Side-chain replacements in a minibinder against a gamma-glutamylcyclotransferase family protein

An arginine on a target loop stands out at this site: in the starting design, acidic side chains pair with its charge while aromatic rings lie against it. The target is a gamma-glutamylcyclotransferase family protein from Fundidesulfovibrio magnetotacticus, and the 86-residue minibinder meets it with two helices. Every structure and binding effect described here is predicted by computation rather than measured.

Target sequence: MVRHFFFYGTLRPGQRNHAVFLDGRPGVIHVGGGLTVERFSMLAAGFPYVLREPARDRIRGDVFLIRSARAVRALDALEGHTGRAEGYRREIVPVRMDQRVQIPCWTYIHYGSPLAEPVPGGDWLSRPGG

Starting binder: HSKHEIKEILDKLYDFFADILNKLFAKADELDEEEEELIEDAENYDEEEAEEELEAVREKAAEVQAAIDLVVAILGLIWFLIQILQ

The binder's first helix runs from that arginine, Arg16, past the target's hydrophobic Val20 and Phe21 to Arg70. The second returns along the target's Arg73, Leu78 and His81 toward Phe47. Each trial alters the best design so far, the incumbent, and is compared with it.

Trial 1, Ile82Leu, is predicted to be harmless, with no real gain. Both isomers, near the end of the second helix, only graze target Arg16, so moving the branch point probably changes little. The starting design remains the incumbent.

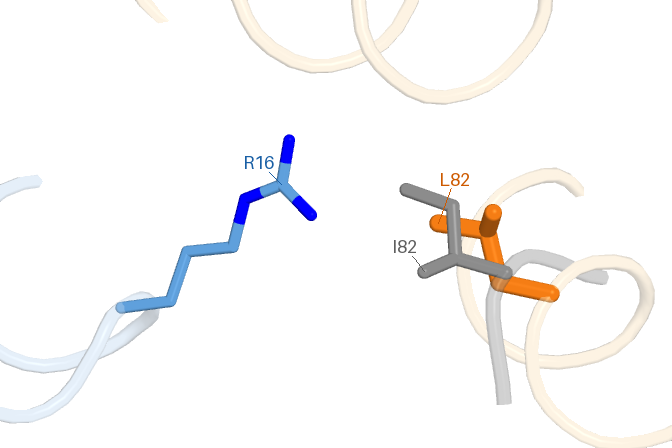
Ile82Leu beside target Arg16, with the old side chain gray, the new one orange and target residues blue. Throughout, dashed lines are the polar contacts of just the one model drawn; the text follows the consensus of the predictions, so the two can differ.

Trial 2, Gln65Tyr, is computed to be strongly unfavorable. The glutamine, on the second helix, hydrogen-bonds to target Arg70 and rests against Arg73. With tyrosine the model finds no reliable placement for the binder, so there are no new contacts to interpret. A rigid ring may fit poorly where a flexible amide served. Gln65 stays.

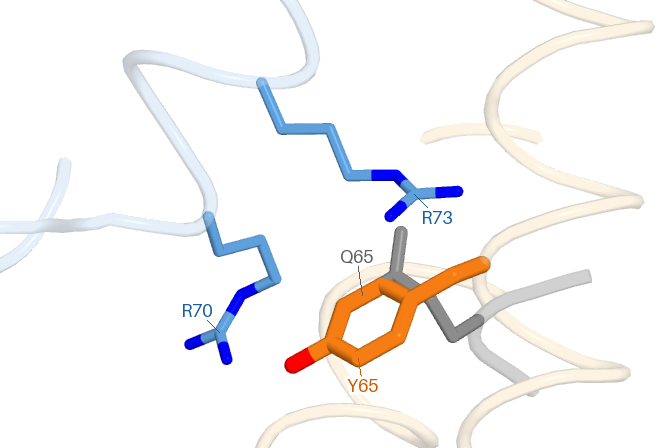
Gln65Tyr with target Arg70 and Arg73.

In trial 3, Asn22Leu is expected to help. The asparagine, on the first helix, only brushes target Val20 and Arg25, whereas leucine settles against Val20. Binder Asp29 also gains a salt bridge to target Arg25. Covering the valine with a nonpolar side chain is a plausible source of the gain, and this design becomes the incumbent.

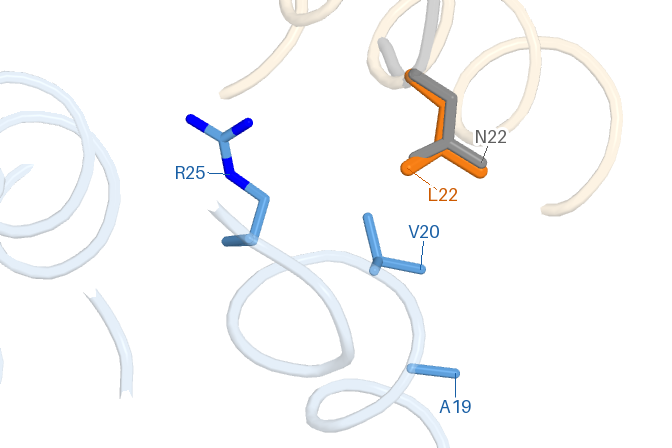
Asn22Leu with target Ala19, Val20 and Arg25.

Trial 4 pairs Trp79Thr with Gln83Gly, and the result is predicted to bind more tightly. Late in the second helix, the tryptophan lies against target Thr10 and Arg16, and the glutamine against Gly46 and Phe47. Their smaller successors hardly reach the target, at Asn17 and Gly46 respectively. Meanwhile, binder Tyr14 gains a hydrogen bond to the Arg16 backbone, binder Leu75 makes firmer contact with target Phe21, and binder Asp11 loses its backbone hydrogen bond to Arg16. Removing bulk may let neighboring residues seat better, though neither replacement can be credited alone. Both are carried forward.

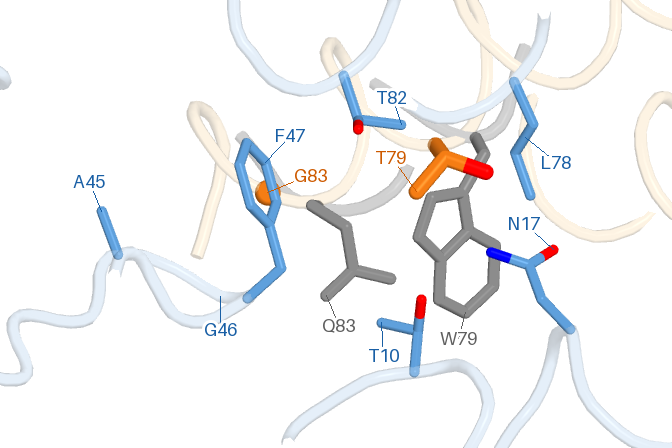
Trp79Thr and Gln83Gly with target residues including Thr10, Asn17, Gly46 and Phe47.

Trial 5, Asp32Leu with Gln65Tyr, is expected to hurt badly. Leucine gives up the aspartate's salt bridge to target Arg70. Tyrosine leans on Arg70 and Arg73 but lacks the glutamine's hydrogen bond, and a new bridge from binder Asp29 to Arg70 does not rescue the design. Tyr65 was already damaging alone, so the leucine's share is unknown. Neither is kept.

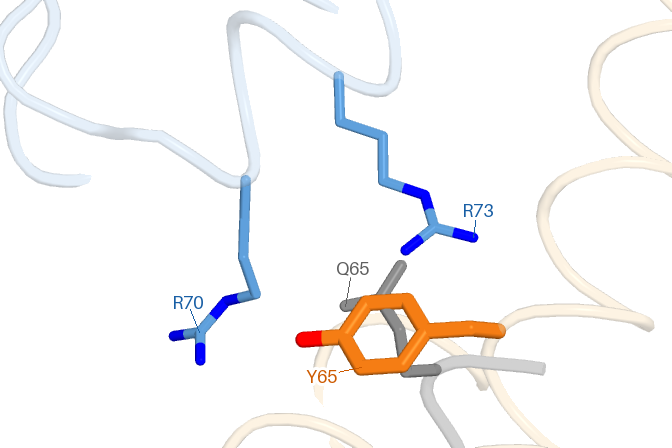
Gln65Tyr, one replacement of this pair, beside target Arg70 and Arg73.

Trial 6 combines Asp69Thr, Gly76Asp, Gly83Asp and Ile84Lys, giving a design far less likely to bind, by the model. In the incumbent, Asp69 forms a salt bridge with target Arg73, while the other positions sit lightly against the target, Gly76 near Leu78, His81 and Thr82, Gly83 near Gly46, and Ile84 near Ala45. The variant has no trustworthy bound structure. Losing the bridge or forcing a charge against Leu78 could be responsible. All four are dropped.

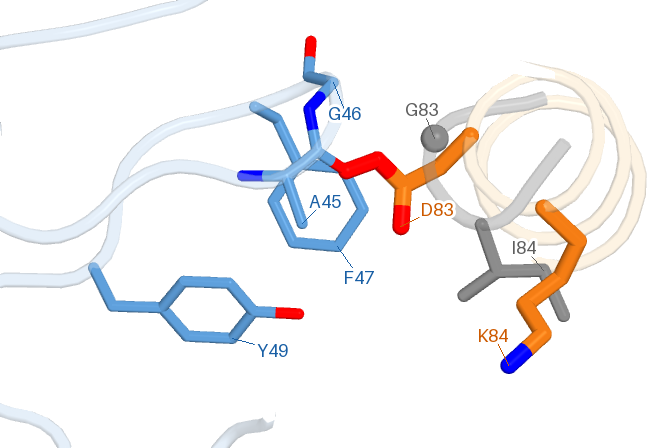
Gly83Asp and Ile84Lys with target Ala45, Gly46, Phe47 and Tyr49.

Asp32Glu, in trial 7, is computed to be about neutral. The longer acid preserves the salt bridge from the first helix to target Arg70. Binder Asp29 gains a bridge to that arginine while binder Gln65 loses its hydrogen bond to it, suggesting that Arg70 can trade polar partners at little cost. The incumbent keeps Asp32.

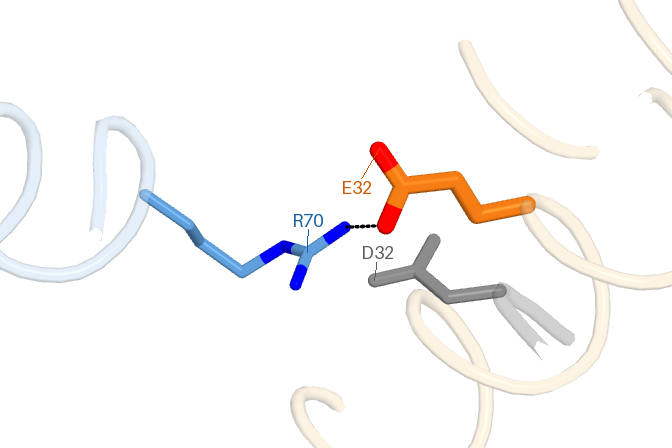
Asp32Glu beside target Arg70.

Trial 8, Leu22Val, is predicted to be harmless. The shorter valine loses the leucine's contact with target Val20 and makes no lasting one of its own. The contacts do not explain this tolerance, and it cautions against attributing the gain in trial 3 to Val20 packing alone. Replacing asparagine, a poor helix former, may also have mattered. Leu22 stays.

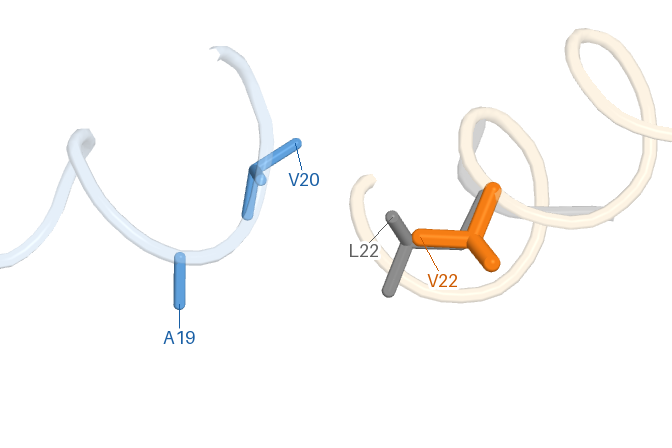
Leu22Val with target Ala19 and Val20.

Trial 9 brings Asp29Ser, Ile68Leu, Gly76Ser and Gly83Lys, and the design is predicted to bind much more weakly. The binder shifts to a different placement. Its positions 68 and 76, formerly near target Arg70 and Leu78, now skim Val101 and Pro104, while positions 29 and 83 lose their light contacts. No single replacement can be blamed for the move, and the set is discarded.

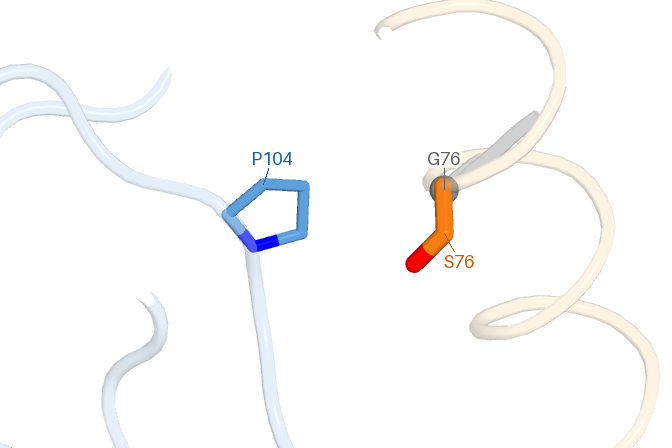
Gly76Ser near target Pro104, with the old binder superimposed on the new placement.

In trial 10, Ala28Lys is predicted to be harmful. The alanine, on the first helix, fits against target Arg70. Lysine still touches it but brings a positive charge close, so repulsion is the likely cause. Binder Asp29 gains a bridge to Arg70 and Gln65 loses its hydrogen bond, but that same exchange was tolerated in trial 7. Ala28 is retained.

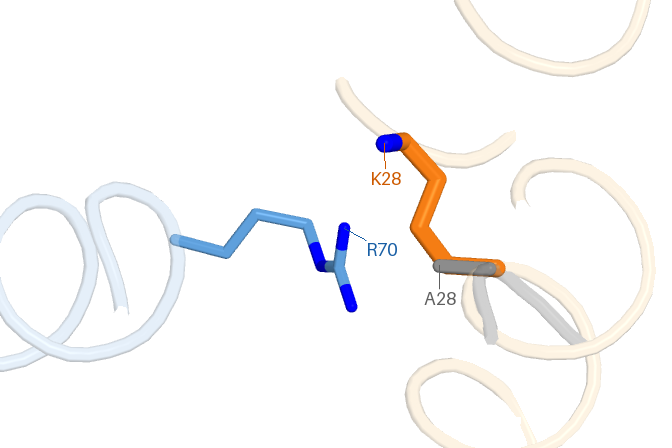
Ala28Lys beside target Arg70.

Trial 11, Ile68Gln, is expected to make little difference. The isoleucine, on the second helix, only grazes target Arg70, and glutamine finds no steady partner. Binder Val72 also loses contact with target Ala74, apparently at little cost. The incumbent is unchanged.

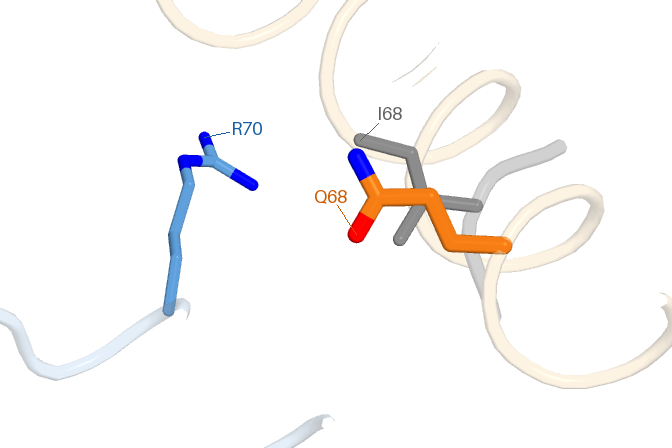
Ile68Gln beside target Arg70.

Trial 12, Tyr14Ile with Gly83Ala, is computed to be highly unfavorable. The tyrosine, on the first helix, lies against target Arg16 and Val20 and hydrogen-bonds to Asn17 and the Arg16 backbone. Isoleucine, with neither ring nor hydroxyl, retains only the packing against Arg16. Ala83 gains contact with target Phe47, and binder Val72 slips off target Ala74. Losing the tyrosine is the likelier cause, although it is not tested alone. Neither replacement is adopted.

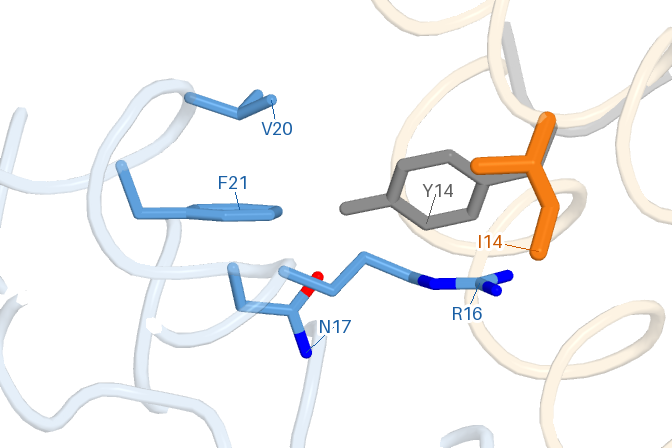
Tyr14Ile with target Arg16, Asn17, Val20 and Phe21.

Trial 13 combines Ala61Leu, Leu75Val, Gly76Ala and Leu77Asp, and together they are predicted to be helpful. All lie on the second helix. Where glycine hardly met the target, the Ala76 methyl group nestles against Leu78 and His81. Asp77 turns a glancing contact with target His81 into packing and a hydrogen bond. Val75 keeps the contact with target Phe21, Leu61 just reaches Arg70, and binder Val72 loses target Ala74. A closer fit around His81 is a reasonable explanation, but the credit belongs to the group. All four enter the incumbent.

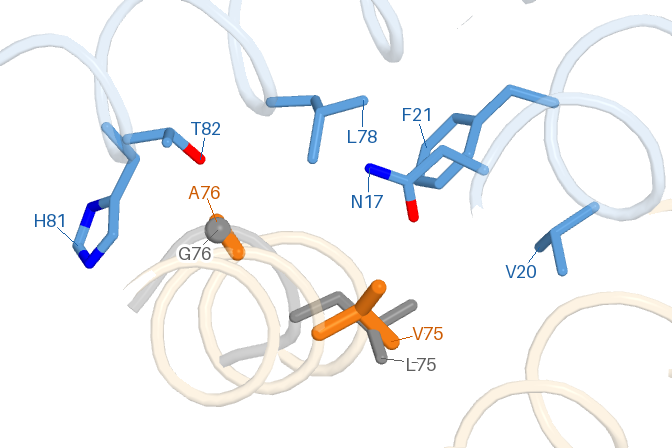
Gly76Ala and Leu75Val with target residues including Phe21, Leu78 and His81.

With Tyr14Lys, Leu61Val, Val75Leu and Ile84Gln, the design in trial 14 is less likely to bind, by the model. Lysine exchanges the tyrosine's packing and hydrogen bonds for a faint touch on target Arg16. Binder Asp11 loses its salt bridge to Arg16 and binder Asp77 its hydrogen bond to target His81, although binder Lys7 no longer holds a like charge near Arg16. Positions 61 and 75 keep their contacts, and 84 loses only a marginal one. Suspicion again falls on position 14, without proof. The incumbent stands.

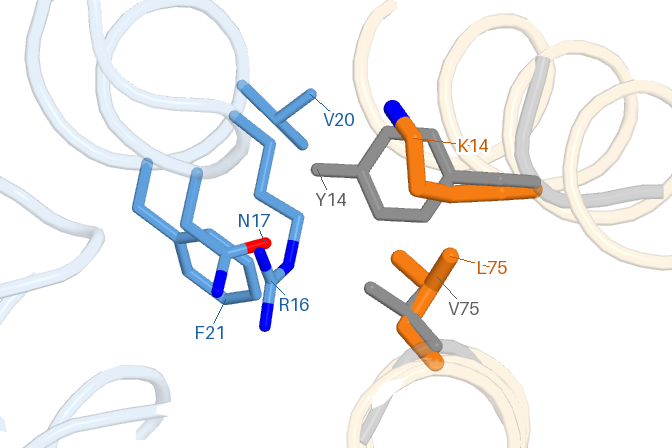
Tyr14Lys and Val75Leu with target Arg16, Asn17, Val20 and Phe21.

Trial 15, Glu52Ala, is computed to be essentially neutral. Neither side chain has a persistent target contact from this part of the second helix, which probably explains why removing the charge matters so little. Glu52 stays.

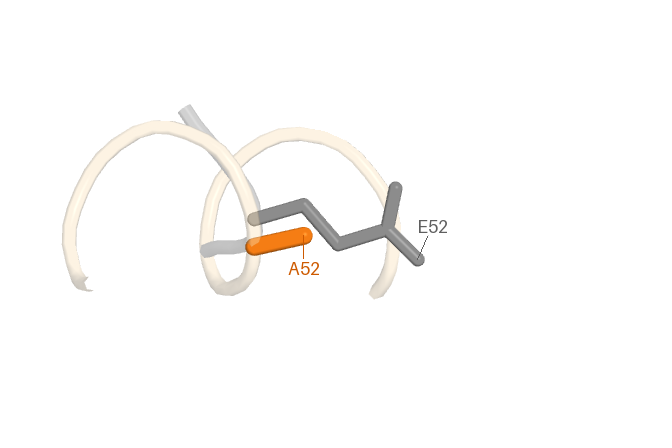
Glu52Ala, with no target residue near enough to draw.

In trial 16, Asp11Gln and Ile68Arg are expected to hurt severely. Glutamine reduces the salt bridge with target Arg16 to a hydrogen bond. Arg68 puts positive charge beside target Arg70 and Arg73, and binder Gln65 loses its hold on both. New packing of binder Thr79 on target Thr10, and of binder Phe80 on Ala45 and Gly46, does not compensate, nor does separating binder Lys7 from Arg16. Since position 68 tolerated neutral glutamine, repulsion is a plausible cause, but the lost bridge may contribute too. Both are rejected.

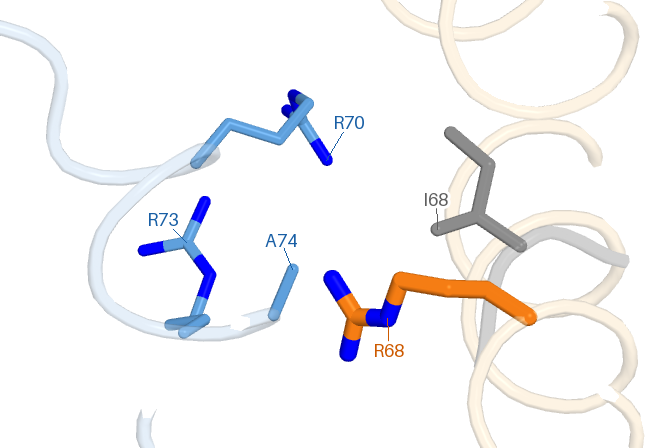
Ile68Arg with target Arg70, Arg73 and Ala74.

The best design overall comes from trial 13. It carries Asn22Leu, Ala61Leu, Leu75Val, Gly76Ala, Leu77Asp, Trp79Thr and Gln83Gly, has a confidently modelled interface, and is predicted to bind much more tightly than the start.

Final binder: HSKHEIKEILDKLYDFFADILLKLFAKADELDEEEEELIEDAENYDEEEAEEELEAVREKLAEVQAAIDLVVAIVADITFLIGILQ

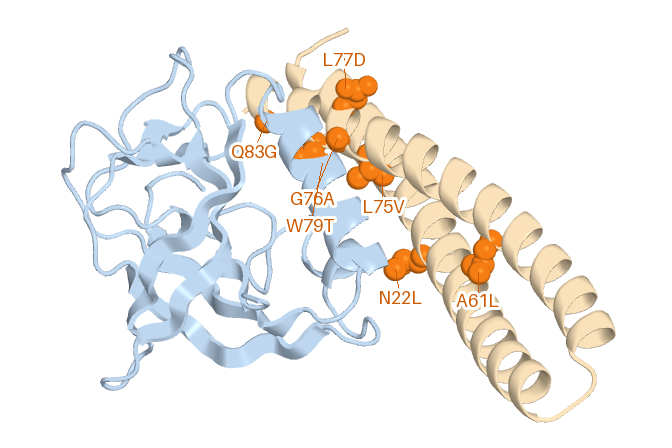
The final complex, with the target pale blue, the binder pale orange and side chains that differ from the start as orange spheres.

The predictions favor a binder that meets this target's arginines with acidic or polar side chains. Binder Asp11 pairs with target Arg16, Asp29 with Arg25, Asp32 with Arg70 and Asp69 with Arg73, and glutamate serves about equally at 32. They also favor binder Gln65 beside Arg70, and Tyr14, which offers the target's Arg16 and Asn17 loop both a ring and hydrogen bonds.

In the middle of the modelled interface, nonpolar binder residues at 18, 21, 22, 72 and 75 cover target Val20 and Phe21. Further along, the predictions favor binder Ala76 and Asp77 against target His81, and small residues at 79 and 83, though these were tested only in groups. They argue against positive charge near target Arg70, from binder position 28 and probably 68, against tyrosine at 65, and, on the evidence of combined replacements, against giving up Tyr14.